Engineer: The target is the chemotaxis protein CheW from Rhizobium meliloti: MTNAAKHLTNGGRELIAFRVGDQEFCVNIMAVREIRGWTPATPMPHAPAYVLGVINLRGAVLPIVDFSARLGMKAAEPTVRHVIIVAQVKSRVVGLLVDAVSDILTVSDRDIQPTPDIASDFERSFARGVLAIEGRMICLVELDSVFPSEEREAA

The starting nanobody, numbered sequentially along its chain, is: QLQLVESGGGLVQAGGSLRLSCTASGFDFLLGWFRQGPGKEREFVASIYRDVDKTYYADSVKGRFTISRDNAKNTLYLQMNSLKSEDTAVYYCATGGFRGGRYSDEESYDYWGKGTRVTVSS

Predicted structure:
């Protein structure tokens, strides 16, 4: 099996950490199909405002979502340093535009702490927990909760 | 469309050092070095992510080779120390995407340089 060497780091839960503005988030690596550099998207008519458009990824049409705009944060101004995280969200695959991928982590379930009681209602709606790493708090995101079907319909 | 150009190859005696460079019009998220020795299949040497300081090495080069990059110059490096005759090969620079952590698989790399030859003499 040509993939045996790639699984040498599967001693625990693997997470992709990324930055949007001053905040750091992470997602389970199992939701991530690919990470690639930013490519300008072709705009789509009638798409929600947080959808930048579509790209052609090896023959497939991939919608690109401005993750900061989706979270109600300042909309991104994409540069060549921005990153697209190609992720499985429910039944579909989307590209998430983020400022940067900041780390690729291996953690145990014990390292994931409950979301603090002082977290906002919005943070509670998508957060599965937090990681404290060298004084930083990294929010573990449930992508299926960030993109509920009803919010897509309102767009 | 993306072009990668290796340089720094040459003839060196065993025990010596060389530094390979790869310049590009731009790198994607995954950067790597591969090599192909005489009569052999191309094999993984080392990789690094563009934006994350994680590096990976083939067992045969660990401790002797160091991969690094300078993103401001769009340049990838391979410092090769304690060279052995077994390191004789054409060395290729490559870039692609993160695809399930398959950093040593050639299929993860979409763009390849033409290679630079390294010959290690006894």

Analyst: All structures and binding outcomes here are computed predictions, and none has been measured.

Engineer: The first variant combines R50W and R102W. Binder Arg50 grazes target Gly37 and Val80 through Val83, while binder Arg102 has no stable contact. Does it lose affinity?

Analyst: Yes, predicted affinity falls sharply. The model cannot place the nanobody reliably, so the effects of the two bulky tryptophans cannot be separated.

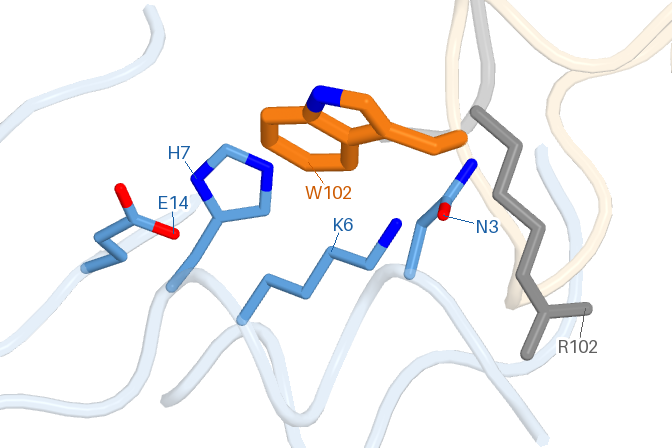
R102W is shown with target Asn3, Lys6, His7 and Glu14, with the old side chain gray, the new one orange and target residues blue. These views use one predicted model apiece and draw its polar contacts as dashes; some don't hold up in repeat predictions, and the text doesn't count them.

Engineer: Binder Phe98 rests against target Ile16, Ile29, Val32, Ile35 and Ile104, and shares a backbone hydrogen bond with Ile35. Which binds more tightly, the F98E variant or the running best?

Analyst: The running best, by a wide predicted margin. No dependable pose emerges, probably because glutamate brings a charge to a hydrophobic patch that the ring covers well.

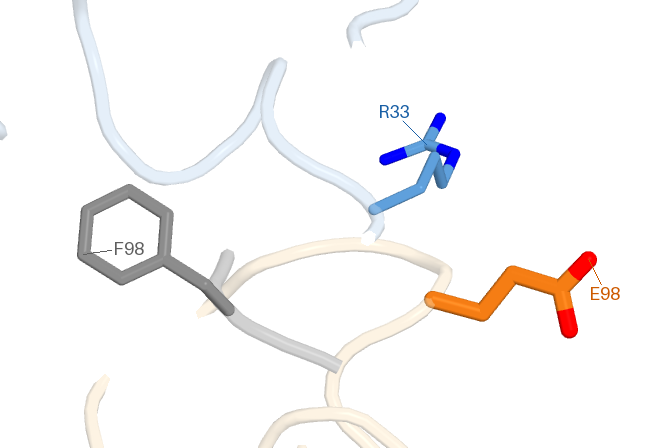
F98E is shown with target Arg33, with the old binder laid onto the new pose.

Engineer: Binder Asp28 lies against target Arg36 and hydrogen-bonds to the Gly37 backbone. Is D28W a help, a hindrance or neither?

Analyst: A major hindrance to predicted binding. The placement becomes uncertain. Tryptophan cannot accept a hydrogen bond as aspartate does, and may be too large here.

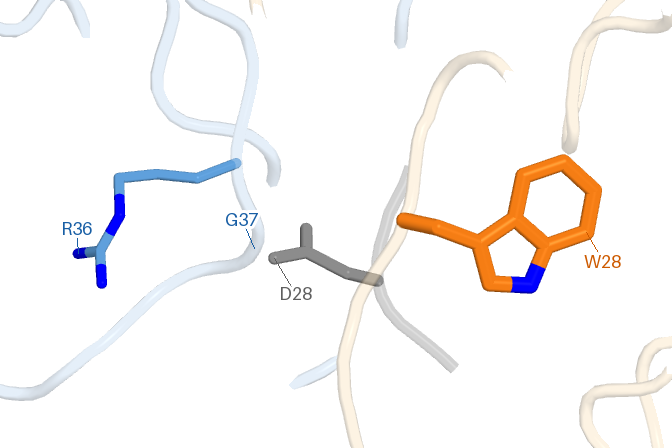
D28W is shown with target Arg36 and Gly37.

Engineer: R102Y and D105P replace two binder residues with no lasting target contact. Is this variant a downgrade?

Analyst: Yes, a large predicted downgrade. Tyr102 only brushes target Arg33, and Pro105 makes no stable contact. Binder Val52 and Lys54 lose packing on target Val101, Asp103 and Ile104, though contacts form elsewhere. Proline may distort the binder loop, but neither mutation is isolated.

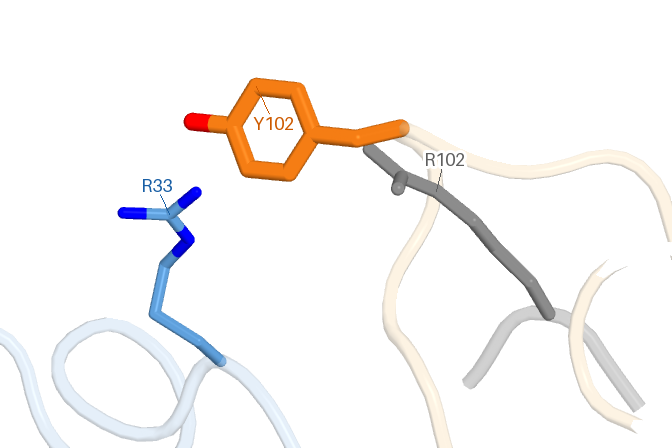
R102Y is shown with target Arg33, with the old binder laid onto the new pose.

Engineer: D28Q and F98A alter the aspartate at target Gly37 and the ring on the hydrophobic patch. Does this variant lose affinity?

Analyst: Yes, the predicted loss is large. There is no reliable pose to inspect. Alanine would leave much of the patch uncovered, and the longer glutamine may also fit poorly.

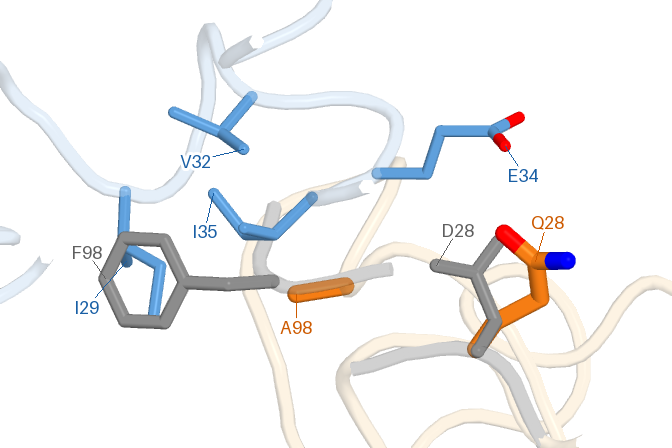
F98A and D28Q are shown with target Ile29, Val32, Glu34 and Ile35, with the old binder laid onto the new pose.

Engineer: D51Y changes a residue that skims target Arg81, Val83 and Val101, and F98P removes the ring from the patch. Which binds more tightly, this variant or the running best?

Analyst: The running best is predicted to bind far more tightly. The variant finds no convincing placement. Proline lacks both the aromatic surface and a backbone NH for hydrogen bonding, although Tyr51 could contribute too.

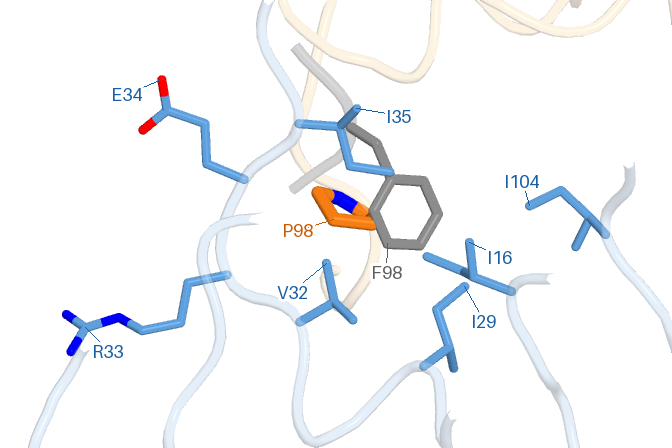
F98P is shown with target Ile16, Ile29, Val32 through Ile35, and Ile104.

Engineer: Binder Gly101 has no consistent partner on the target. What is your verdict on G101E: help, hindrance or neither?

Analyst: Neither, really, in the prediction, so it is not kept. Glu101 touches target Met1 but sits near the similarly charged Glu14, and these effects may offset each other.

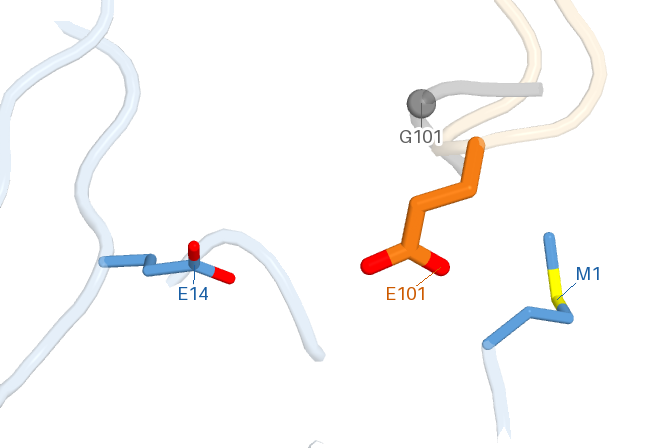
G101E is shown with target Met1 and Glu14.

Engineer: R50W now comes with D105G. Binder Arg50 lightly touches the target loop around Arg81, and Asp105 has no regular contact. Should this count as a downgrade?

Analyst: Yes, a predicted downgrade. The pose shifts, and neither new residue holds a target contact. Tryptophan seems a poor partner for that loop, though glycine's flexibility could also matter.

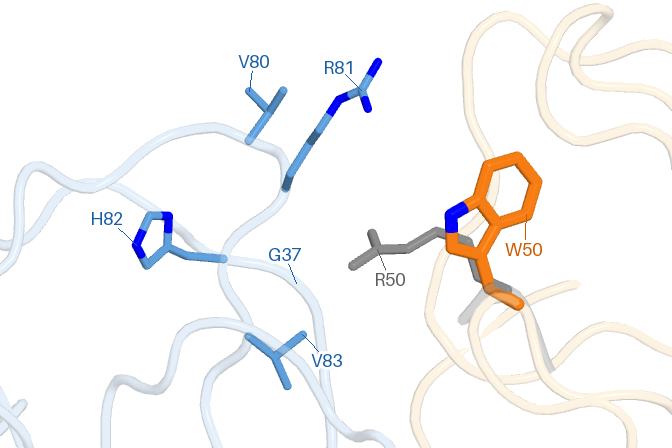
R50W is shown with target Gly37 and Val80 through Val83.

Engineer: F98V alone replaces the ring that spans the target's hydrophobic patch. Is affinity lost?

Analyst: Yes, predicted affinity drops. Val98 keeps the backbone hydrogen bond and packing with target Ile35 but misses Ile16, Ile29, Val32 and Ile104. Binder Arg99 also loses its salt bridge to target Glu34. Being hydrophobic is apparently not enough at position 98, where the side chain also needs reach.

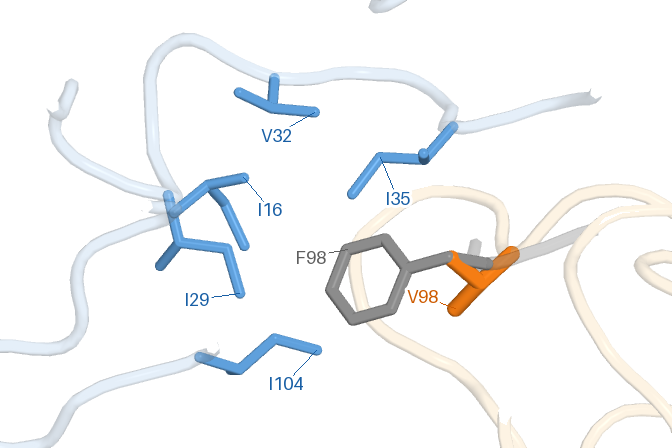
F98V is shown with target Ile16, Ile29, Val32, Ile35 and Ile104.

Engineer: Next are F29I and G97R. Binder Phe29 sits against target Ile35 and Val101, and Gly97 just reaches Ile35. Which binds more tightly, this variant or the running best?

Analyst: The variant, by prediction, and it becomes the running best. Binder Ile29 contacts target Ile35, Arg36 and Val83. Arg97 takes over the salt bridge to target Glu34 from binder Arg99, along with its closeness to the positive target Arg58. The bridge may be better placed, or the branched isoleucine may fit more snugly, but neither mutation can take the credit alone.

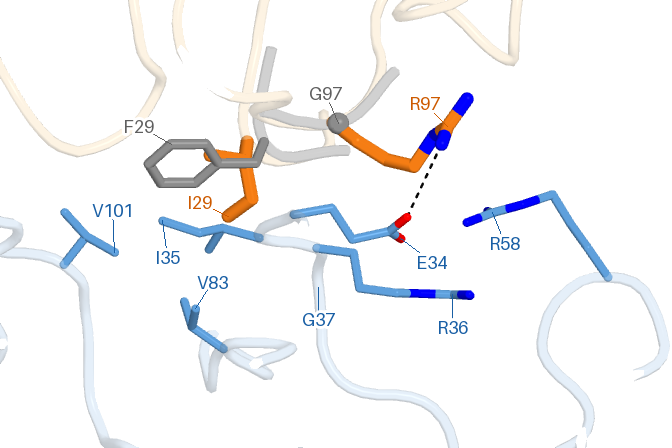
F29I and G97R are shown with target Glu34 through Gly37, Arg58, Val83 and Val101.

Engineer: On that background come Y49F and D105S. Binder Tyr49 leans on target Ile104, while Asp105 still lacks a partner. Help, hindrance or neither?

Analyst: Neither. Predicted binding is about the same, and the pair is not kept. Phe49 still meets target Ile104, suggesting that the hydroxyl is dispensable, and Ser105 makes no stable contact.

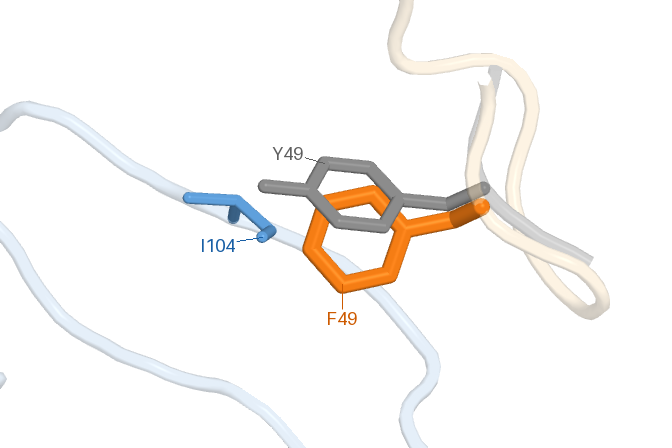
Y49F is shown with target Ile104.

Engineer: In the running best, binder Asp51 forms a salt bridge with target Arg81, as Arg97 does with target Glu34. Is D51Y with R97G a downgrade?

Analyst: Yes, a severe one in the prediction. No trustworthy pose remains, plausibly because both charge pairs disappear at once.

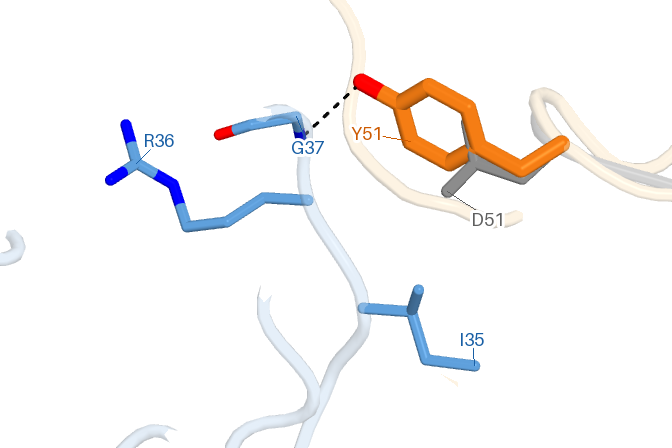
D51Y is shown with target Ile35, Arg36 and Gly37, with the old binder laid onto the new pose.

Engineer: Now R97G, removing that arginine beside target Glu34, comes with V52I. Binder Val52 lies along target Val101, Ser102 and Asp103. Does this variant lose affinity?

Analyst: Yes, it is predicted to bind more weakly. Ile52 extends to target Ile104, while Gly97 only grazes Ile35 and binder Arg99 resumes the Glu34 bridge. Since isoleucine keeps valine's contacts, losing Arg97 is the likelier cause.

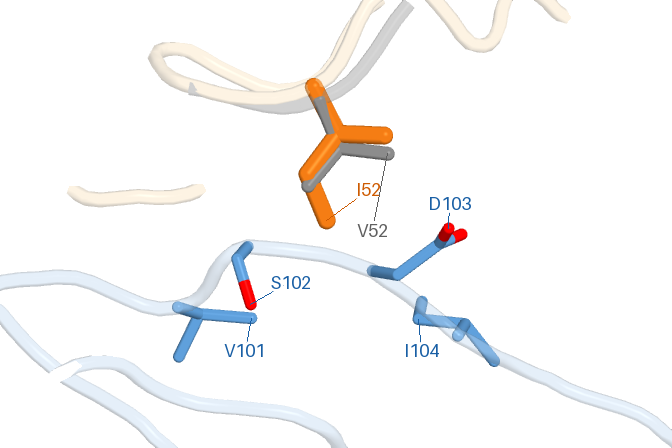
V52I is shown with target Val101 through Ile104.

Engineer: Consider R50D with R99N. Binder Arg50 touches target Arg81 and hydrogen-bonds to its backbone despite their matching charges, while Arg99 brushes target Arg33 and Glu34. Does the variant or the running best bind more tightly?

Analyst: The running best, by a large computed margin. The variant has no reliable pose, although aspartate might seem a natural partner for Arg81. Its short side chain cannot donate that hydrogen bond, which may matter more than charge. R99N could share the blame.

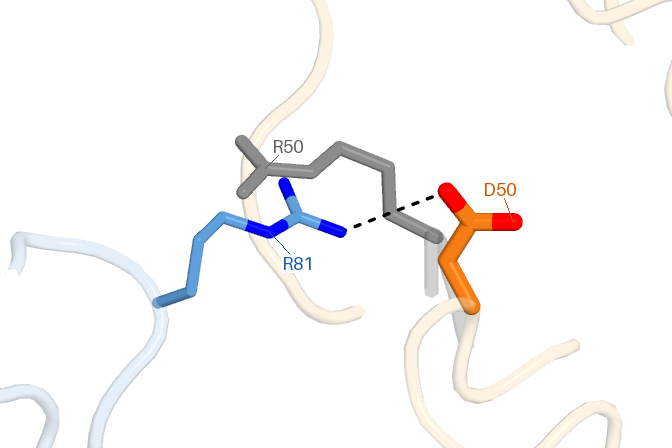
R50D is shown with target Arg81, with the old binder laid onto the new pose.

Engineer: V52I is now paired with D105S, changing the valine on target Val101 through Asp103 and the aspartate without a partner. Help, hindrance or neither?

Analyst: A slight help to predicted binding, and both are carried forward. Ile52 adds contact with target Ile104, while Ser105 has no lasting contact. The extra methyl group plausibly improves packing along the target strand, though an indirect effect of serine is possible.

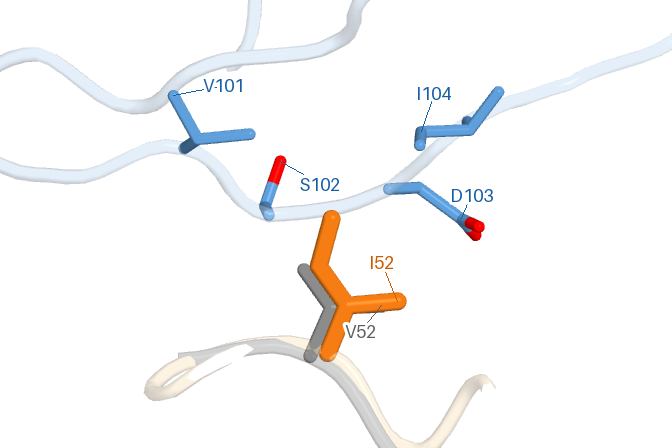
V52I is shown with target Val101, Ser102, Asp103 and Ile104.

Engineer: I52N and F98V change the isoleucine on that strand and the ring on the hydrophobic patch. Should this be considered a downgrade?

Analyst: Yes, a steep predicted downgrade. The model no longer settles on a pose. F98V is already unfavorable alone in the starting design, and a polar asparagine probably weakens a second packing site.

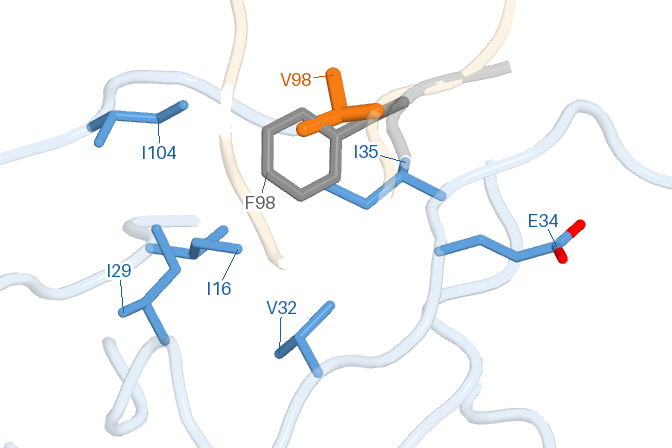
F98V is shown with target Ile16, Ile29, Val32, Glu34, Ile35 and Ile104.

Engineer: Y49F by itself removes the hydroxyl from the ring against target Ile104. Does it lose affinity?

Analyst: No, it gains a little predicted affinity and becomes the running best. Phe49 keeps the Ile104 contact. Binder Ile29 gains target Gly37, while Phe98 loses target Ile16 and Val32. A less polar ring may suit Ile104, but the contacts do not clearly explain the gain, and Y49F with D105S is neutral when position 52 is valine.

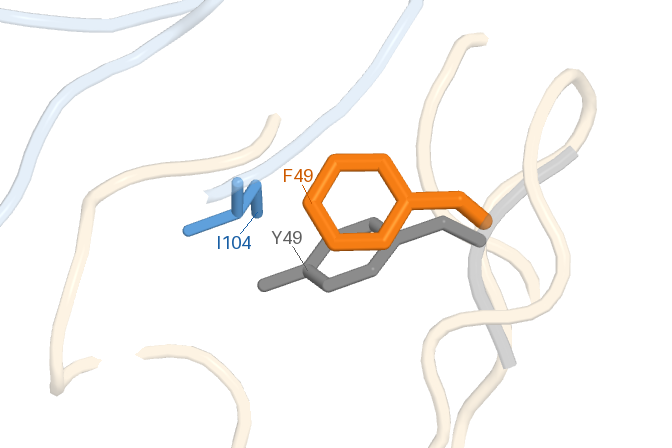
Y49F is shown with target Ile104.

Engineer: R50W and D51V replace the arginine bonded to the target Arg81 backbone and the aspartate that now skims Arg81, Val83 and Val101. Which binds more tightly, this variant or the running best?

Analyst: The running best is predicted to be far tighter. The variant cannot be placed with confidence. Two hydrophobic replacements probably sacrifice polar interactions around target Arg81.

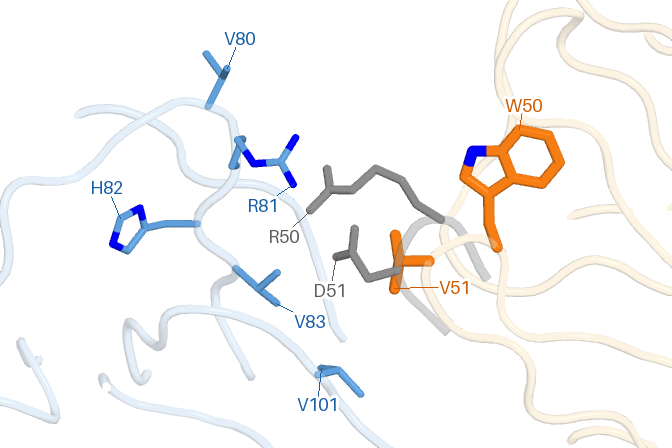
R50W and D51V are shown with target Val80 through Val83 and Val101.

Engineer: Which design is best overall?

Analyst: The one carrying F29I, Y49F, V52I, G97R and D105S. It has a confidently modelled interface and is predicted to bind far better than the start: QLQLVESGGGLVQAGGSLRLSCTASGFDILLGWFRQGPGKEREFVASIFRDIDKTYYADSVKGRFTISRDNAKNTLYLQMNSLKSEDTAVYYCATGRFRGGRYSSEESYDYWGKGTRVTVSS

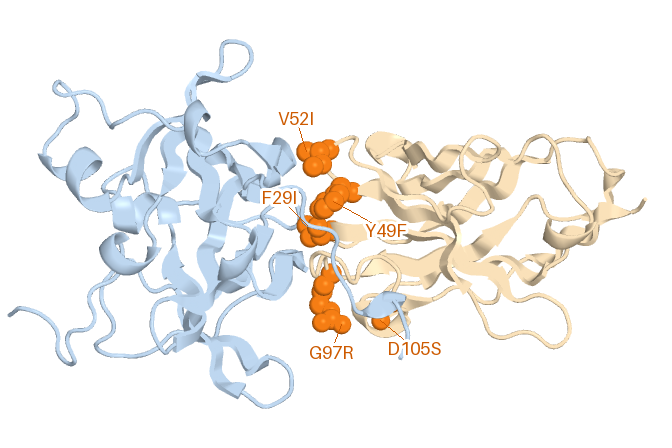
The final complex is shown with the target pale blue, the binder pale orange and side chains that differ from the start as orange spheres.

Engineer: What does this target want from a binder?

Analyst: The predictions favor hydrophobic cover for the target strands around Ile35 and Ile104. That means phenylalanine at binder position 98, with its backbone bonded to target Ile35, and an aromatic ring at 49, where phenylalanine has a slight edge in the final setting. Isoleucines fit at binder positions 29 and 52, although each arrives with another mutation.

Around that core, they favor binder Asp28 bonded to the target Gly37 backbone, Arg50 bonded to the target Arg81 backbone with Asp51 alongside, and Arg97 paired with target Glu34. They disfavor small or charged residues at binder position 98 and tryptophan at 28. Variants replacing binder Arg50, Asp51, Arg97 or Arg102 also fare worse, though that evidence comes only from paired mutations.